Nanobody variants against the ribosomal silencing factor RsfS

Target, RsfS: MNLKQQLAAVTDIIEELKGEDIVTLKVLDQSADIEAIVIATGRSTQHTRGIANNVKIEAKRLGMKVVGIEGTETGHWILVDLAEVVVHVMSAKTREFYKLEKLWTGADEAEDSAPIKDNNA

Starting nanobody: QLQLVESGGGLVQPGGSLRLSCEASGFSISSYLMGWYRQAPGKQRELVAFILSERITYYADSVKGRFTISRDNAKNTVYLQMNSLRPEDTAIYYCAAFDTSSPEPGDYWGKGTPVTVSS

Computed backbone of the complex, before any changes:
């Protein structure tokens, strides 16, 4: 399964489960063999768990490597490590607070001038 | 009671290196997600590097290949190795610890360590 197929599978699962504000970011840093990051928002801890667990289960069923899953006990920020793809399922509060996606858009002109940033519209 | 103390900042010439340290007290860093942020004068605080697991570290595009985040759980310390420093890296660098076990986002911040890159 190539990266495009992996990203499509992951985003389809998240959309099916009504995950919100899905962002896909390709990572150029190859130090950990991570090629892409998917970030999504769940409306509750139960919703984030449901999304993350289904991503893990379906990714394994589709033959992707599942390295691990973290944060399911609390459900505010869950990380699903699929080796080439890392999925973050977060509450809206947690996502806004940490601004994880700004790591790849932090040099954008909007951040230099104002505290706003969009990825892809 | 919970504290993060940064150290290792200073004045360095362009192309130089610094190693920042962040020692935690009152909690174990192995139970927290750890990150480094920076704030240049007149700018918003930005995430520089984030360590989520032994395998997963994230870096801002502006520092990739130059900065390395790591942690030593036995010393309860997080590090930021900064190489090939540039004037635009000038900022106050903050260590942060994030309690992902809390129902509300919980965070702890150090007081910051200043880094100035200037010839």
């Amino acid at each position: 399964m190539n990266l495009k197929q992996q990203l499509a599978a992951v985003t389809d699962i998240i959309e099916e489960l009504k995950g919100e504000d899905i962002v896909t970011l390709k990572v150029l840093d190859q130090s950990a063999d991570i090629e892409a990051i998917v970030i999504a928002t769940g409306r509750s801890t139960q919703h984030t768990r449901g999304i993350a667990n289904n991503v893990k289960i379906e990714a394994k069923r589709l033959g992707m490597k599942v390295v691990g899953i973290e944060g399911t006990e609390t459900g505010h920020w869950i990380l699903v490590d699929l080796a080439e793809v890392v999925v973050h399922v977060m509450s809206a509060k947690t996502r806004e607070f940490y601004k994880l996606e700004k790591l790849w858009t932090g040099a954008d002109e909007a951040e230099d001038s104002a505290p706003i940033k969009d990825n892809n519209a | 009671q919970l504290q993060l103390v940064e150290s290792g900042g200073g004045l360095v010439q362009p192309g130089g290196s610094l190693r920042l340290s962040c020692e935690a007290s009152g909690f174990s860093i192995s139970s927290y997600l750890m990150g480094w942020y920076r704030q240049a004068p007149g700018k918003q605080r930005e995430l520089v590097a984030f360590i989520l697991s032994e395998r997963i570290t994230y870096y801002a595009d502006s520092v990739k290949g130059r900065f390395t985040i790591s942690r030593d759980n036995a010393k309860n310390t997080v590090y930021l190795q900064m190489n090939s420093l540039r004037p635009e890296d000038t900022a106050i660098y903050y260590c942060a610890a994030f309690d992902t076990s809390s129902p509300e986002p919980g965070d702890y911040w150090g007081k910051g360590t200043p880094v100035t890159v200037s010839s």

All structures and binding changes here are predicted by a computer model, not measured.

1. Is the P105D variant (numbered sequentially along the chain) a stronger binder than the starting design? Result: No, it is predicted to be weaker. Pro105, in the binder's CDR3 loop, rests against target Lys93 and Thr94. The variant cannot be placed reliably on the target, but losing the rigid, nonpolar ring may cost more than a negative charge near Lys93 returns. The starting design remains the incumbent, the best so far and the basis for the next variant.

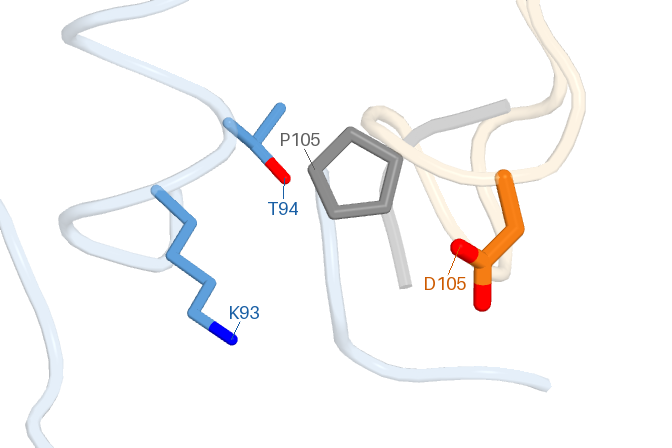
P105D laid onto the earlier pose, with the old side chain gray, the new one orange, and target Lys93 and Thr94 blue. Here and below, any dashes link polar atoms that lie close in one sampled model; the discussion ignores those that don't recur across predictions.

2. What happens to affinity when Y58R is introduced? Result: Predicted affinity falls sharply. Tyr58 in CDR2 sits among target Ile37, His88, Leu100, Leu103 and Trp104, and hydrogen-bonds to His88. No dependable complex emerges with arginine, whose charge probably suits this largely hydrophobic pocket poorly.

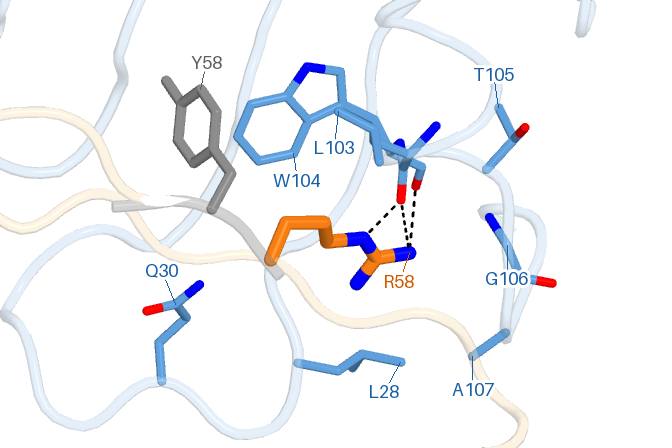
Y58R with target residues including Gln30, Leu103 and Trp104.

3. Are L33A, R55Y and G106D together harmful or helpful to the complex? Result: Very harmful, the model predicts. In the incumbent, Leu33 in CDR1 touches target Trp77, and the Gly106 backbone hydrogen-bonds to target Tyr98. Arg55 in CDR2 forms a salt bridge with target Asp81 and bonds to the target backbone at Ala32 and Ala83. The variant's placement is uncertain, and no single mutation can be blamed.

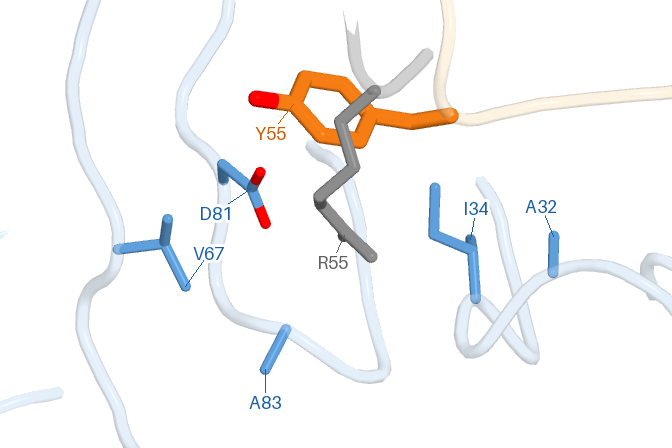
R55Y with target residues including Ala32, Asp81 and Ala83.

4. Is the combination of I56W, F98W and G106F likely to harm binding? Result: Yes, a large loss is predicted. Binder Ile56 fits against target Ile34, Leu79, Asp81 and Val86, while binder Phe98 and Gly106 both meet target Tyr98. Every replacement is bulkier, so crowding is plausible, though there is no trustworthy structure to confirm it.

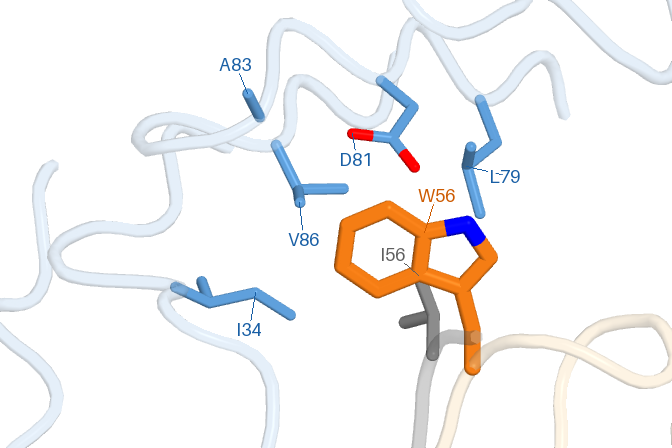
I56W laid onto the earlier pose, with target Ile34, Leu79, Asp81 and Val86.

5. Would S53H, I56K and S102H disrupt binding? Result: Yes, predicted binding weakens. In the incumbent, Ser53 grazes target Glu70 and the Ser102 backbone bonds to target His76. Lysine at binder position 56 may be ill suited to mostly nonpolar surroundings, but the mutations come together and the model settles on no clear arrangement.

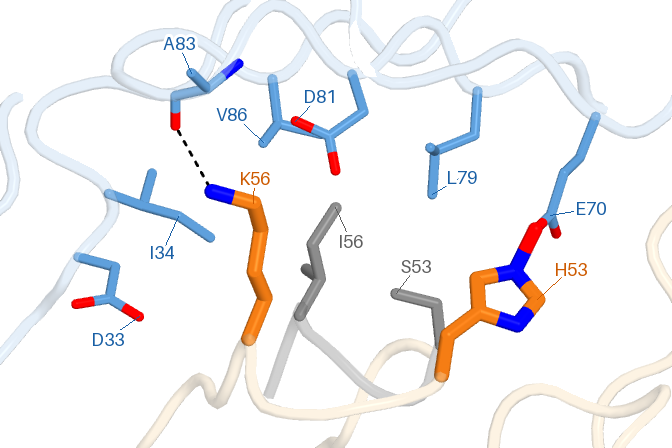
I56K and S53H with target residues including Ile34, Glu70, Leu79 and Asp81.

6. Is the variant with P103M, G106E and D107N a stronger binder than the incumbent? Result: No, it is predicted to be equivalent. Binder position 103 still skims target His76, and Asn107 keeps the contact with target Phe97. Glu106 loses glycine's backbone hydrogen bond to target Tyr98, while binder Phe50 gains contact with that tyrosine, perhaps compensating. The mutations are not kept.

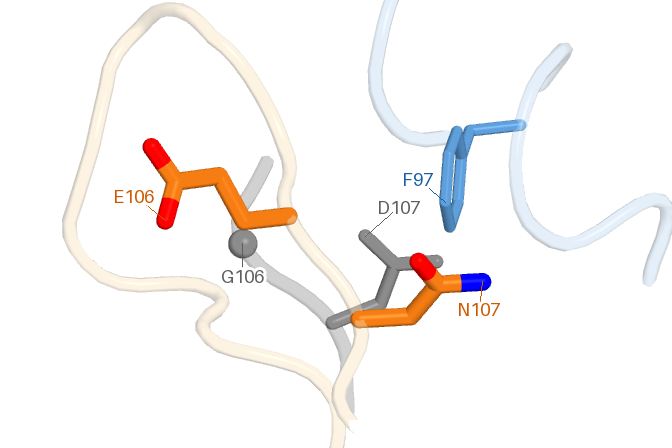
D107N and G106E with target Phe97.

7. What happens to affinity when L33V is introduced? Result: Predicted affinity holds steady, and the incumbent stays. The shorter valine still reaches target Trp77, apparently serving as well as leucine. Elsewhere, binder Ser102 loses its backbone hydrogen bond to target His76 at no evident cost.

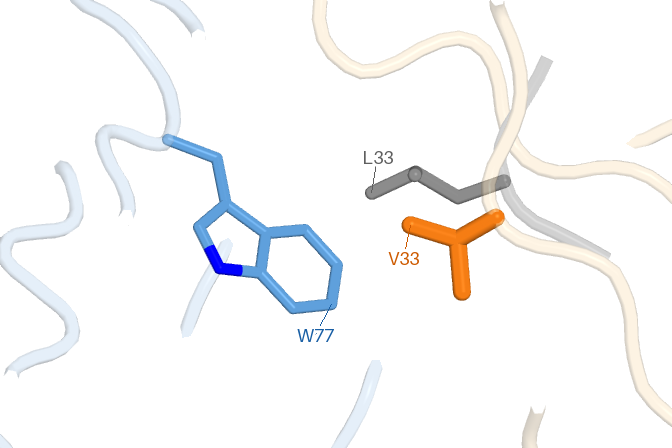
L33V with target Trp77.

8. Is L33Y harmful or helpful to the complex? Result: Helpful, according to the prediction. Tyrosine keeps the contact with target Trp77 and adds a hydrogen bond to its backbone. The gain could come from that bond or from setting a broad aromatic ring against the tryptophan. This variant becomes the incumbent.

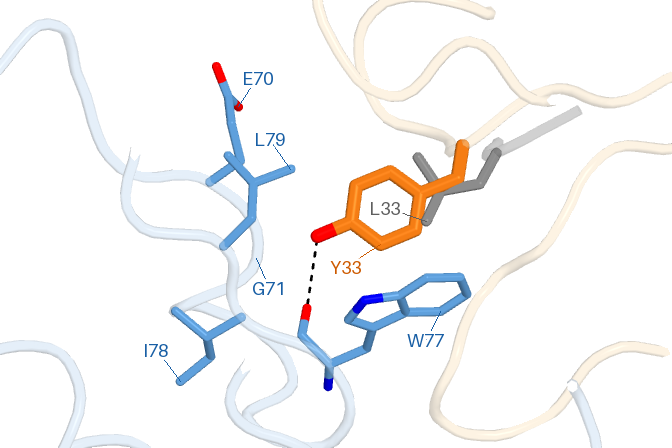
L33Y with target residues including Glu70, Trp77 and Leu79.

9. Is S53N likely to harm binding? Result: No, it is predicted to be neutral. Binder Ser53 now lies against target Glu70, and asparagine adds a hydrogen bond to it. However, binder Tyr33 loses its bond to target Trp77, and binder Leu52 and Arg55 lose packing against target Trp77 and Ala83, respectively. These changes may cancel out, and the incumbent stays.

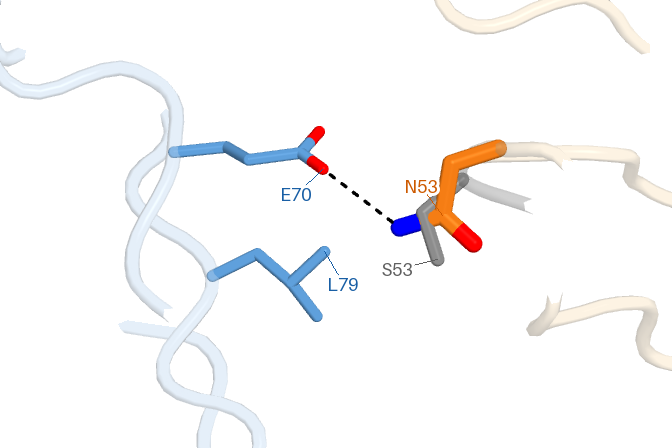
S53N with target Glu70 and Leu79.

10. Would Y58E disrupt binding? Result: Yes, predicted binding is severely disrupted. The mutation removes the ring that fills the pocket around target Ile37, Leu103 and Trp104, along with the hydrogen bond to target His88. The variant finds no convincing fit. Since both arginine and glutamate fare badly, the site seems to need an uncharged, largely hydrophobic occupant.

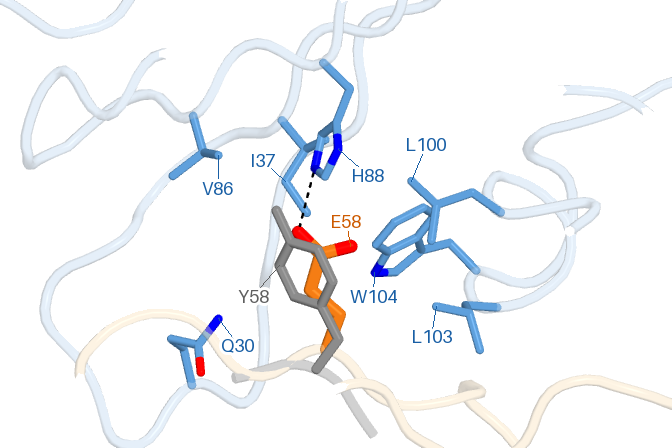
Y58E with target residues including Ile37, His88, Leu103 and Trp104.

11. Is the R55S variant a stronger binder than the incumbent? Result: No, it is modelled as weaker. Serine gives up the salt bridge to target Asp81 and the contacts with target Ala83, instead bonding through its backbone to target Ser31. Binder Tyr33 also loses its bond to target Trp77. New contacts from binder framework residues Tyr37, Leu47 and Trp109 do not make up the difference, suggesting that arginine's reach and charge matter.

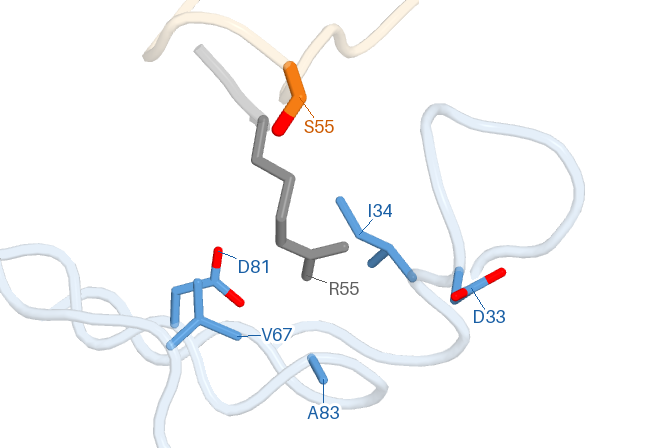
R55S with target residues including Asp81 and Ala83.

12. What happens to affinity when Y33I is introduced? Result: Predicted affinity falls. Isoleucine still touches target Trp77 but makes no hydrogen bond to its backbone. Taken with leucine and valine, this suggests that aliphatic side chains serve less well here than an aromatic one.

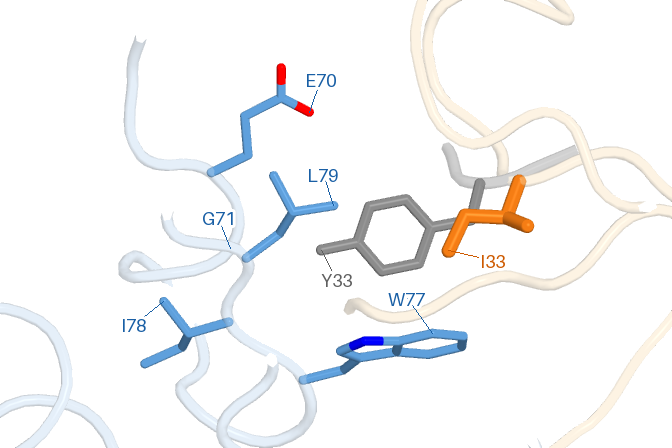
Y33I with target residues including Glu70, Trp77 and Leu79.

13. Is D107Y harmful or helpful to the complex? Result: Very helpful, the model predicts. In the incumbent, Asp107 has no consistent partner, whereas tyrosine lies against target Phe97 and Tyr98. An aromatic ring probably covers this exposed helical surface much better than a small, charged group can. Binder Tyr33 also gains contact with target Glu70, and binder Thr100 with target Tyr98. The new incumbent carries L33Y and D107Y.

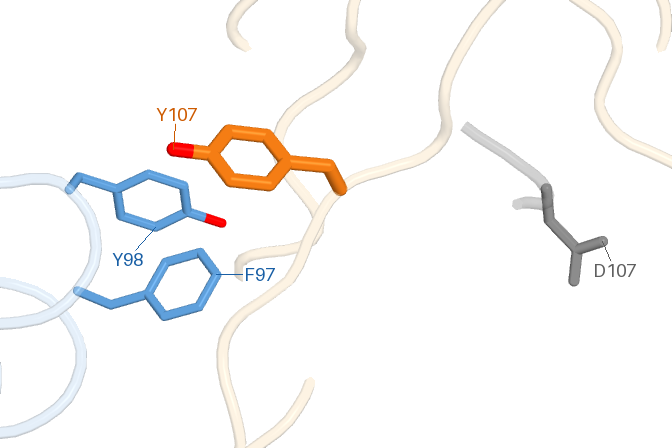
D107Y with target Phe97 and Tyr98, the old binder laid onto the new pose.

14. Is the combination of I56G, Y58L and F98L likely to harm binding? Result: Yes, the predicted harm is large. Gly56 abandons nearly all of isoleucine's contacts, only brushing target Leu79. Leu58 stays in its pocket but cannot hydrogen-bond to target His88, and Leu98 still meets target Trp77 and Tyr98. Elsewhere, packing against target Glu70, Lys93 and Leu103 is reduced. All three side chains shrink, so a looser fit is a likely cause, though their shares cannot be separated.

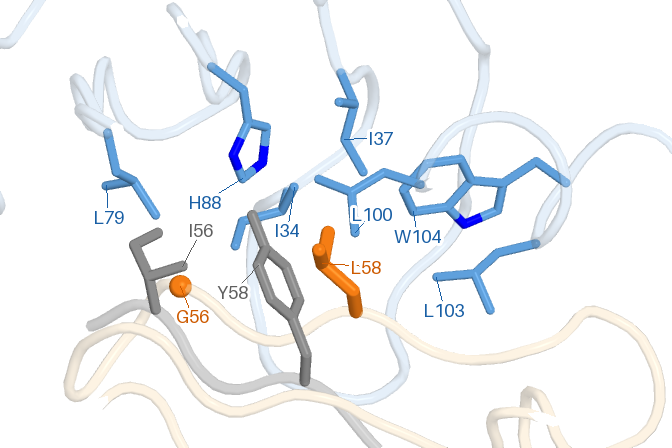
Y58L and I56G with target residues including Ile34, Leu79, His88 and Trp104.

15. Would Y33F, S53N and G106E disrupt binding? Result: No, they enhance predicted binding. Phe33 loses the bond to the target Trp77 backbone but adds target Leu79 to its contacts with Glu70 and Trp77. Asn53 hydrogen-bonds to target Glu70, while Glu106 gives up glycine's bond to target Tyr98 and finds no lasting partner. The binder shifts, bringing its Tyr37 against target Tyr98 and its Leu47 against target Leu100, while its Asp99 and Thr100 lose backbone hydrogen bonds. This variant alone cannot assign the credit, and all three mutations pass into the new incumbent.

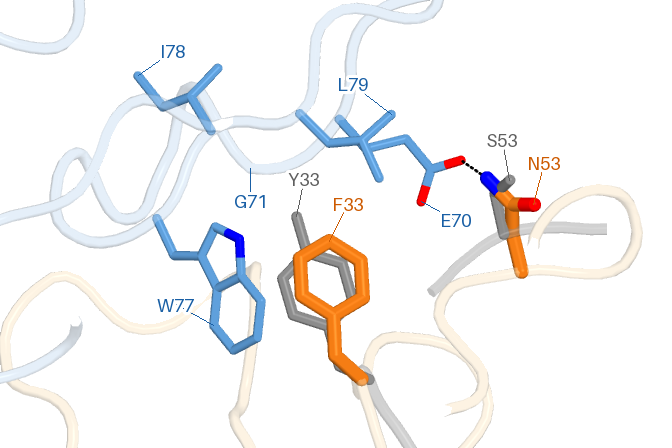
Y33F and S53N with target residues including Glu70, Trp77 and Leu79.

16. Is the F98L variant a stronger binder than the incumbent? Result: No, it is predicted to be weaker. Binder Phe98 now nestles among target Thr74, His76, Trp77, Thr94 and Tyr98, of which leucine retains only Trp77 and Tyr98. The new contacts from binder Tyr37 and Leu47 disappear, although binder Asp99 and Thr100 gain others. Leucine seems too small to fill the site.

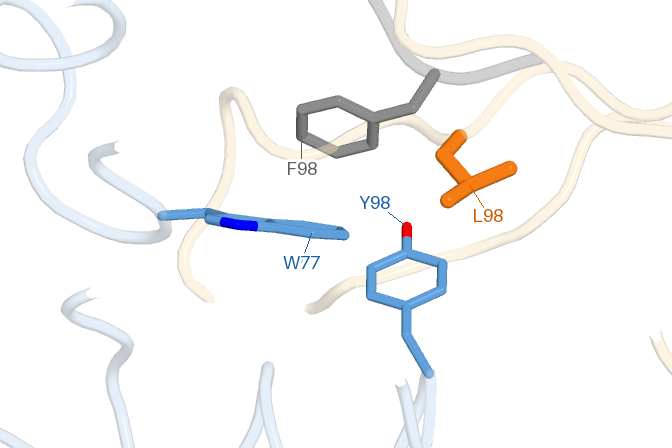
F98L with target Trp77 and Tyr98, the old binder laid onto the new pose.

17. What happens to affinity when F33Y is introduced? Result: Predicted affinity falls. Phenylalanine spans target Glu70, Trp77 and Leu79, while tyrosine touches only Trp77 and does not recover its earlier hydrogen bond. This reversal isolates a benefit from Phe33 in the present design, and suggests that the ring matters more than the hydroxyl.

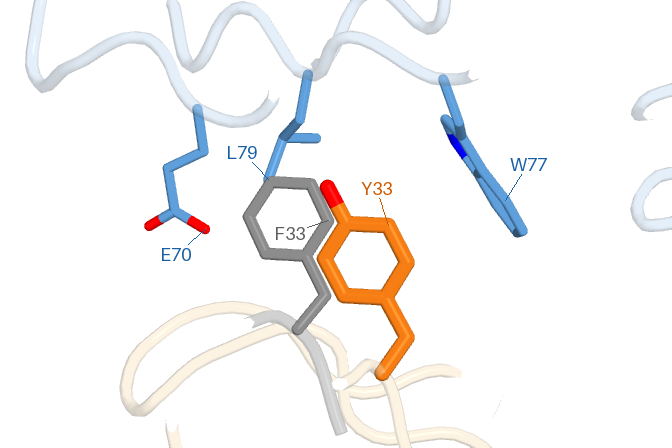
F33Y with target Glu70, Trp77 and Leu79.

18. Are F50T, N53D and A97P together harmful or helpful to the complex? Result: Very harmful, by the prediction. Binder Phe50 presses on target Trp77, Tyr98 and Leu100, whereas threonine merely grazes target Leu103 and Trp104. Asp53 brings a negative charge near target Glu70 and Asp81. Pro97 loses alanine's backbone hydrogen bond to target Tyr98. The binder shifts, and its Tyr37 and Leu47 lose contacts while CDR3 gains some. Lost packing, repulsion and the missing bond may each contribute.

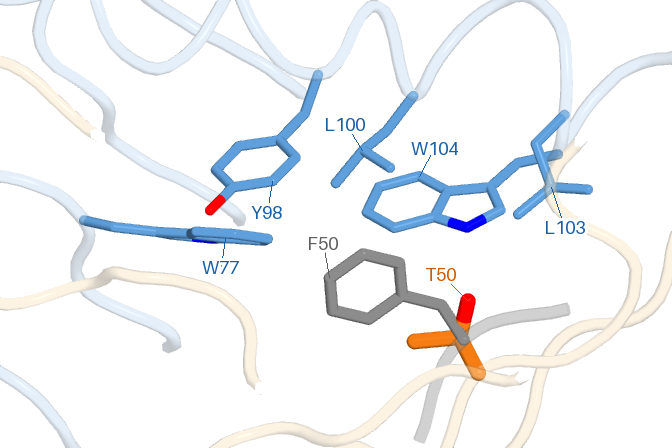
F50T with target residues including Trp77, Tyr98 and Leu100.

The best design overall is variant 15, which carries L33F, S53N, G106E and D107Y relative to the start and is predicted to bind far better.

Final sequence: QLQLVESGGGLVQPGGSLRLSCEASGFSISSYFMGWYRQAPGKQRELVAFILNERITYYADSVKGRFTISRDNAKNTVYLQMNSLRPEDTAIYYCAAFDTSSPEPEYYWGKGTPVTVSS

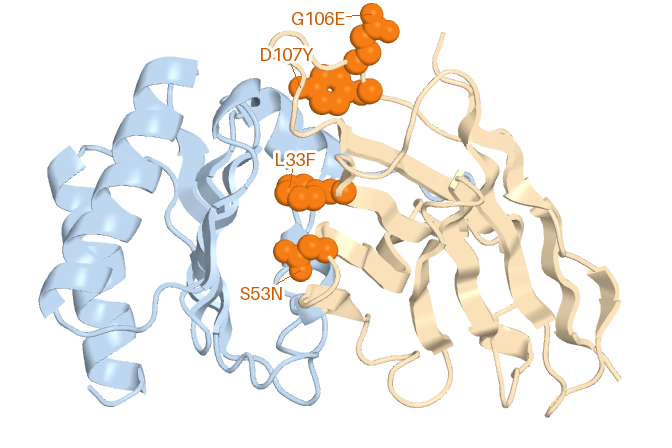
The final complex, with the target pale blue, the binder pale orange and side chains that differ from the start as orange spheres.

What does RsfS want from a binder? The predictions favor aromatic side chains against its hydrophobic surfaces. The clearest cases are binder Tyr58 in the pocket by target His88 and Trp104, Tyr107 against target Phe97 and Tyr98, Phe33 against target Trp77 and Leu79, and Phe98 against target Trp77 and Tyr98. Binder Phe50 and Ile56 also appear to carry the interface, although they are only tested alongside other mutations.

Among polar positions, the predictions favor a long, positive side chain at binder position 55, opposite target Asp81. Binder Asn53 bonds to target Glu70 but is neutral when tried alone, and Glu106 looks tolerated without any demonstrated benefit. The predictions argue against a charge at binder position 58, aliphatic replacements for the rings at 33 and 98, and aspartate in place of Pro105. With less certainty, they also disfavor an acid at 53 and a bulky, charged or absent side chain at 56.